The target is small ribosomal subunit protein uS17 from Clostridium botulinum.

Target sequence: MERTLRKKRTGRVVSDKMDKTVVVAVETKVRHPLYGKTINKTTKFKVHDEKNEAKINDRVLIMETRPLSKDKRWRLVEIVEKAK

Starting antibody Fv, numbered sequentially along each chain: VH: QITLKESGPTLVKPTQTLTLTCTVSGFSLTSYDVNWIRQPPGKALEWLGVIWKGGKPHYNAAFMSRLTITKDNSKNQVVLTMNNMDPVDTATYYCARESEDDGTYFLDYWGQGTLVTVSS VL: DIQMTQSPSSLSASVGDRVTITCKASQDLVTNVAWYQQKPGKAPKLLIYDASKRYTGVPDRFSGSGYGTDFTFTISSLQPEDIATYFCQQTASKSFTFGQGTKLEIK

The two are predicted to dock like this:
């Protein structure tokens, strides 16, 4: 387990297609370089879901972890809100 | 060059077991998922299942009681087995490679398909 | 299972026409939709993925759009070689689902 602080993010599951992996979209607010107003930026993460618990459109809490595979550096912490 | 090719019997009698082999080239089965899809003559595409690169299959619930998908990574082969064939299972059977781009998935390479006729 | 309802089921149009095919999902897919062209006697061919991204080598007249549950596929100027059946597909869940198809004919 890494000894550095681990980042946490909340996002929405946009794909549960893979075994033990969900794709989570995380929106962040950034300042537009030309206009100076806040805009949304979406980043997608591949997130380890060992029990295949998360489904498309669930809102989830994810945590940064050591690399679990080539593209997977996040794990599922909890399902914050299940999709309707 | 990436290719997939379906092979196996083209005529099967009712109640018999169908075994089809998808032979792949130009990519590794340890790196890509492979799907099976069928199409009855003149009808829509019907997804049957996938074998994930890690070796675990996942099936369409409508077929899971009689469908088995396995693979041999070293032989570049994915095998579909479907028990208790019926004339309604007459279709062209395809295998297809699944690819990914930025967390989105799609079937970018398909085999030519093989028509399997189920009749007495 | 996520259902994909495609309309129309068949369509007849003239060369040069703008053709639009729609696909409605039974739940929010975000952009996880692909579109395929299937010419008679051939395997399907991928045209569009992620709702709007053209696959390599696909002509510019083919386009897609949509977000959530409503998705559109467009041929901006119909060509004779575009005679085919077109399918949408959801790519979001473990079990893929295809729309029932739209048969496109030239009148």

All structures and outcomes here are computed predictions, and none has been confirmed by experiment.

## Mutant 1

Q: How does light-chain S93N compare with the starting baseline?

A: It is predicted to bind more weakly and is dropped. S93, in CDR-L3, only grazes target D16 and K17. The mutant cannot be placed reliably, so its contacts offer no explanation.

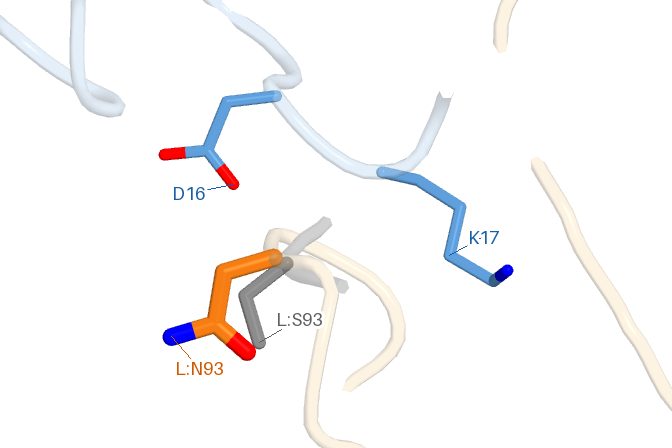
Light-chain S93N is shown near target D16 and K17, with the old side chain gray, the new one orange and target residues blue. Each close-up shows one of several predicted models, with close polar atoms joined by dashes; a bond that most other predictions lack is treated as absent in the text.

## Mutant 2

Q: What does light-chain A92Q do?

A: The mutant is far inferior by the score, and alanine stays. The backbone of A92, in CDR-L3, hydrogen-bonds to target S15 and to the backbones of D16 and K17. Glutamine may be too bulky for so close an approach, though there is no dependable pose to check.

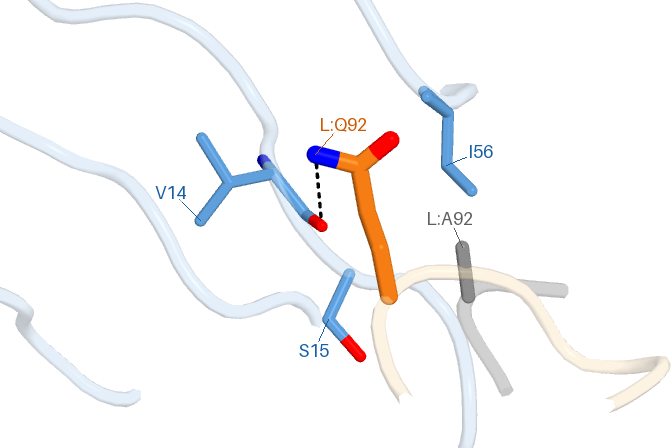
Light-chain A92Q is shown with target V14, S15 and I56.

## Mutant 3

Q: What follows from heavy-chain K56R + light-chain F96I?

A: The pair is predicted to bind much more tightly and becomes the baseline. In CDR-H2, arginine keeps lysine's salt bridge to target D19, though not its packing in this model, and lies near the like-charged target K20. In CDR-L3, isoleucine rests against target K17 as phenylalanine does. Light-chain K94 gains a hydrogen bond to the target M18 backbone, while light-chain Y67 loses one to target R12. These shifts do not clearly explain so large a gain, and neither substitution can be credited alone.

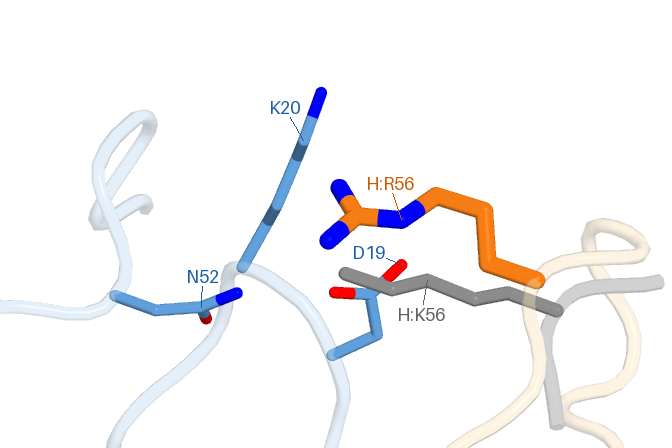
Heavy-chain K56R is shown with target D19, K20 and N52.

## Mutant 4

Q: How does heavy-chain W52H fare?

A: A weaker binder is expected, so tryptophan stays. In the baseline, this CDR-H2 residue lies against target M18 and D19, whereas histidine reaches only D19. Its smaller, more polar ring probably offers a poorer packing surface, and the lost M18 contact need not be the cause.

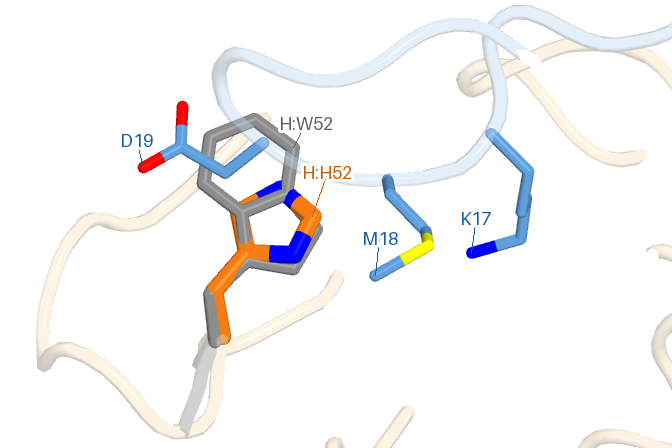
Heavy-chain W52H is shown with target K17, M18 and D19.

## Mutant 5

Q: What about heavy-chain W52K?

A: It is predicted to bind much more weakly and is discarded. Lysine trades the packing against target M18 and D19 for a hydrogen bond to the target K17 backbone. Light-chain A92 and K94 lose hydrogen bonds to the target backbone, although light-chain S93 gains one to target K17 and K94 now touches target D16. A flexible, charged chain apparently cannot replace a broad ring.

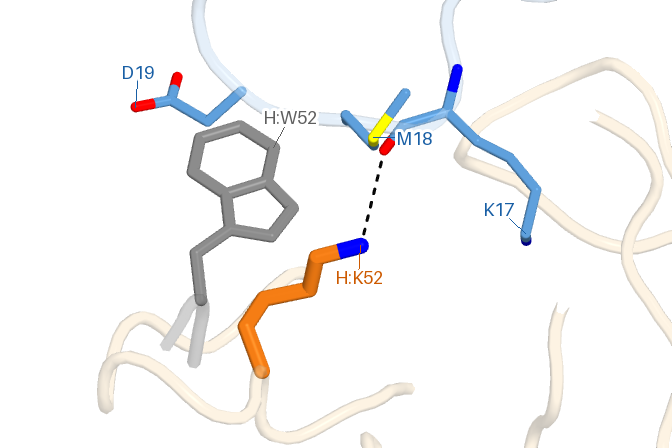
Heavy-chain W52K appears beside target K17, M18 and D19.

## Mutant 6

Q: What is the effect of light-chain K94W?

A: By the score it is far inferior, and the baseline stands. K94, in CDR-L3, hydrogen-bonds to target D16 through its backbone and to the target D16 and M18 backbones through its side chain. It also packs against target K17 and N52. Tryptophan removes a like charge near target K55, but probably cannot reproduce the amine's bonds. Its own pose is uncertain.

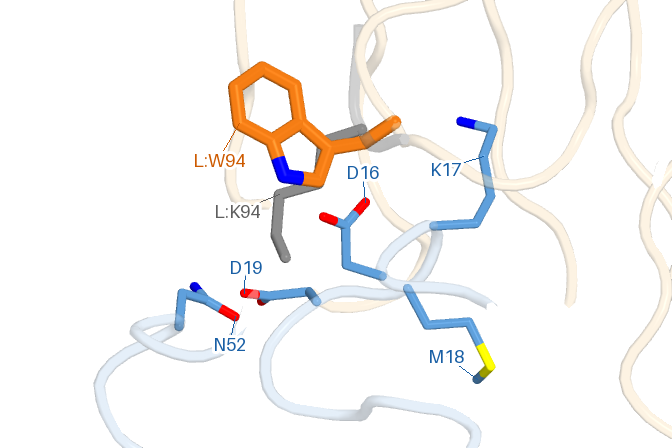
Light-chain K94W is shown with target D16, K17, M18, D19 and N52.

## Mutant 7

Q: How does light-chain D28E compare?

A: Predicted binding is about the same, and aspartate is kept. Both CDR-L1 residues hydrogen-bond to target N57 through their backbone, but glutamate loses the salt bridge to target R12. That bridge therefore seems to contribute little.

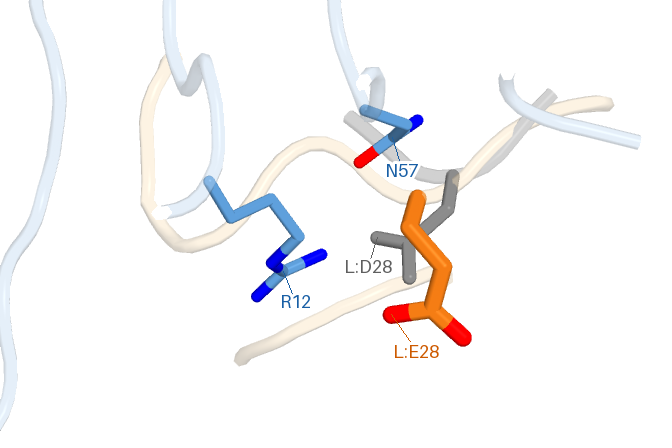
Light-chain D28E is shown with target R12 and N57.

## Mutant 8

Q: What happens with heavy-chain W52Y?

A: It is level with the baseline by the score and is not adopted. Like histidine, tyrosine packs against target D19 and loses M18, yet it carries no evident cost. This suggests that a large aromatic ring matters more than the M18 contact itself.

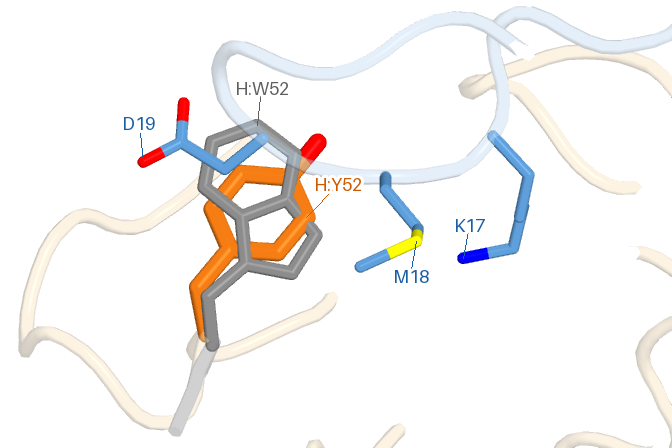
Heavy-chain W52Y is shown with target K17, M18 and D19.

## Mutant 9

Q: Where does heavy-chain W52N rank?

A: It is expected to be a much weaker binder and is set aside. Asparagine gives up tryptophan's packing and only brushes target D19, while light-chain K94 loses its packing against target N52. A small amide probably leaves this part of the target loop unsupported.

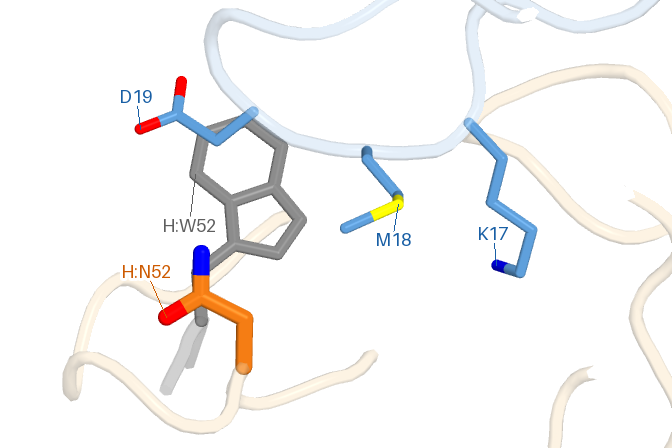
Heavy-chain W52N appears beside target K17, M18 and D19.

## Mutant 10

Q: What comes of heavy-chain G103Q + light-chain A92S?

A: The pair is predicted to bind more weakly, and neither substitution is kept. In CDR-H3, glycine scarcely meets target S15 and V23, whereas glutamine packs against target V23, K44 and K46. Serine retains alanine's backbone bonds and adds a hydrogen bond to the target V14 backbone. The added contacts do not explain the decline. Burying polar groups may cost more than it returns, but either substitution could be responsible.

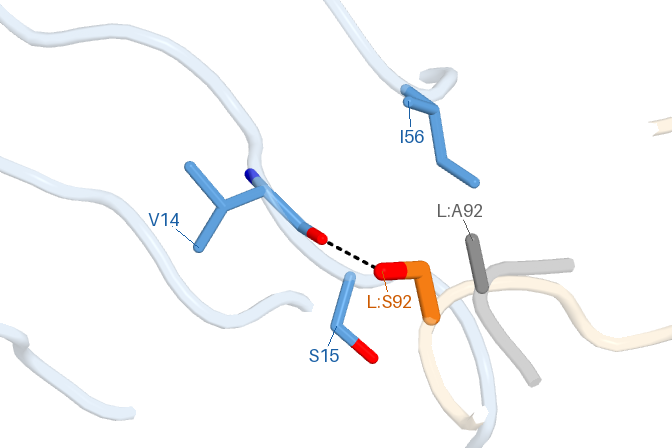
Light-chain A92S is shown with target V14, S15 and I56.

## Mutant 11

Q: What does heavy-chain Y105F do?

A: The mutant is superior by the score and becomes the baseline. Both rings pack from CDR-H3 against target K17 and M18, so the contacts show no cause. Removing the hydroxyl may suit the nonpolar surface offered by methionine and the carbon stem of lysine.

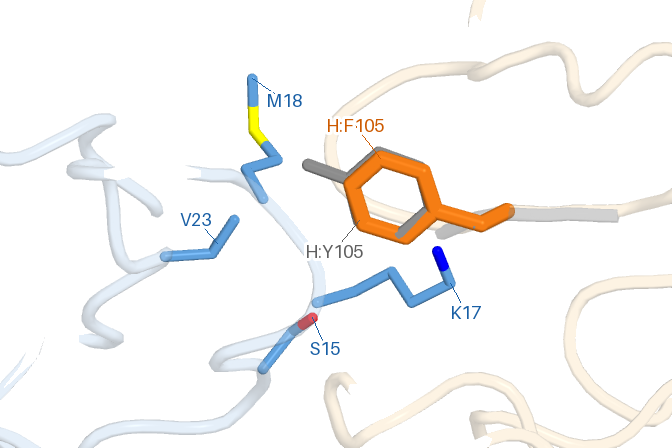
Heavy-chain Y105F is shown with target S15, K17, M18 and V23.

## Mutant 12

Q: How does light-chain L29H fare?

A: Much weaker binding is predicted, so leucine remains. L29, in CDR-L1, only skims target I56, while histidine leans on target R12. Light-chain D28 loses its salt bridge to R12, and light-chain A92 loses its backbone bond to target K17. Since D28E sheds the same bridge harmlessly, a disturbed loop shape and backbone pairing are the likelier cause.

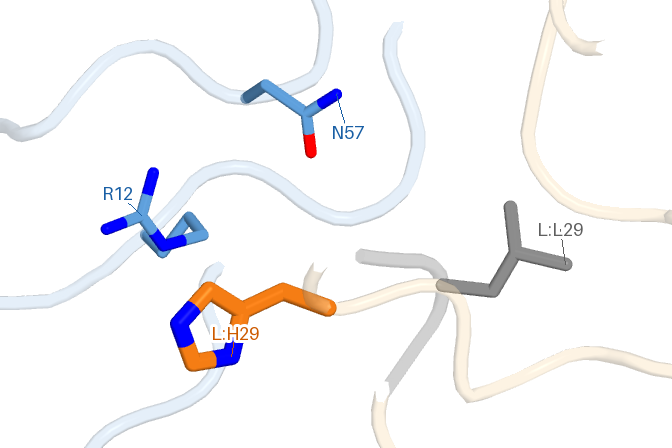
Light-chain L29H is shown near target R12 and N57, with the old binder overlaid on the new pose.

## Mutant 13

Q: What is the effect of light-chain V30Y?

A: It is expected to be a stronger binder and is carried forward as the baseline. Tyrosine keeps valine's contact from CDR-L1 with target V14 and extends to target K44. Light-chain A92 also gains packing against target I56. The larger ring plausibly covers more of the target's strand surface.

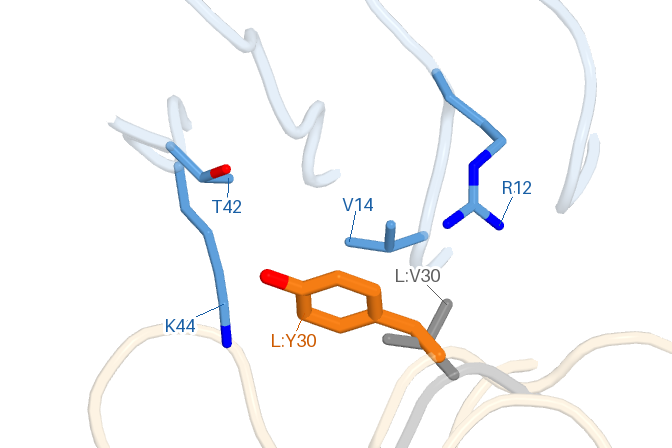
Light-chain V30Y is shown with target R12, V14, T42 and K44.

## Mutant 14

Q: How does heavy-chain W52Y behave on this baseline?

A: Predicted binding is again essentially unchanged, and tryptophan is retained. Tyrosine once more holds target D19 without reaching M18, which supports the view that either large ring serves.

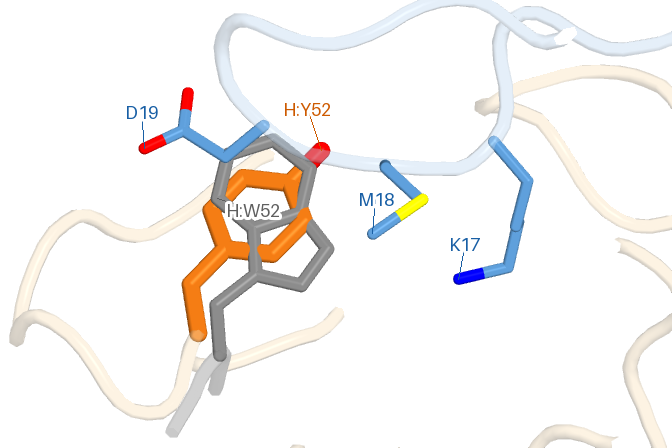
Heavy-chain W52Y appears beside target K17, M18 and D19.

## Mutant 15

Q: What follows from heavy-chain D101R + light-chain Y30F?

A: The pair roughly ties the baseline by the score and is not adopted. Neither residue at CDR-H3 position 101 makes a lasting target contact, and phenylalanine packs against target V14 and K44 as tyrosine does. Both the charge and the hydroxyl seem dispensable, although opposing effects could cancel.

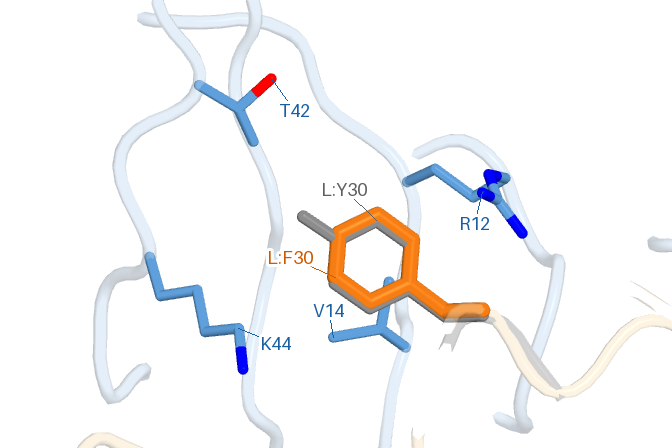
Light-chain Y30F is shown with target R12, V14, T42 and K44.

## The best design

The best design carries heavy-chain K56R + Y105F and light-chain V30Y + F96I. It is predicted to bind much more tightly than the start, with a confidently modelled interface.

Its sequence: VH: QITLKESGPTLVKPTQTLTLTCTVSGFSLTSYDVNWIRQPPGKALEWLGVIWKGGRPHYNAAFMSRLTITKDNSKNQVVLTMNNMDPVDTATYYCARESEDDGTFFLDYWGQGTLVTVSS VL: DIQMTQSPSSLSASVGDRVTITCKASQDLYTNVAWYQQKPGKAPKLLIYDASKRYTGVPDRFSGSGYGTDFTFTISSLQPEDIATYFCQQTASKSITFGQGTKLEIK

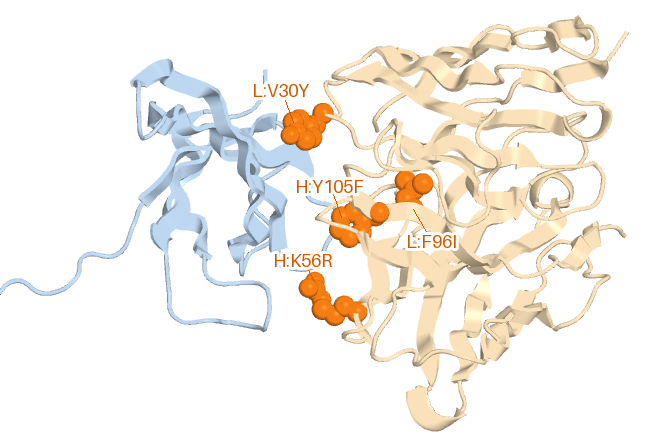
The whole final complex is shown with the target pale blue, the binder pale orange and the side chains that differ from the start as orange spheres.

## What this target wants

The predictions favor a close hold on target V14 through D19, where a strand runs into a loop. CDR-L3 supplies hydrogen bonds, and does best among the variants tried with small residues at light-chain 92 and 93 and lysine at 94.

Aromatic packing is favored around those bonds: tryptophan or tyrosine at heavy-chain 52 against target D19, phenylalanine at heavy-chain 105 against target K17 and M18, and a ring at light-chain 30 across target V14 and K44. Heavy-chain R56, bridging to target D19, and light-chain I96, against target K17, are supported only as a pair. Heavy-chain E98 and E100 form salt bridges with target K17 and K46, but their importance is untested.

The predictions disfavor smaller polar or flexible charged residues at heavy-chain 52, bulky replacements at light-chain 92 and 94, asparagine at light-chain 93 and histidine at light-chain 29. Extra contacts alone do not ensure tighter predicted binding.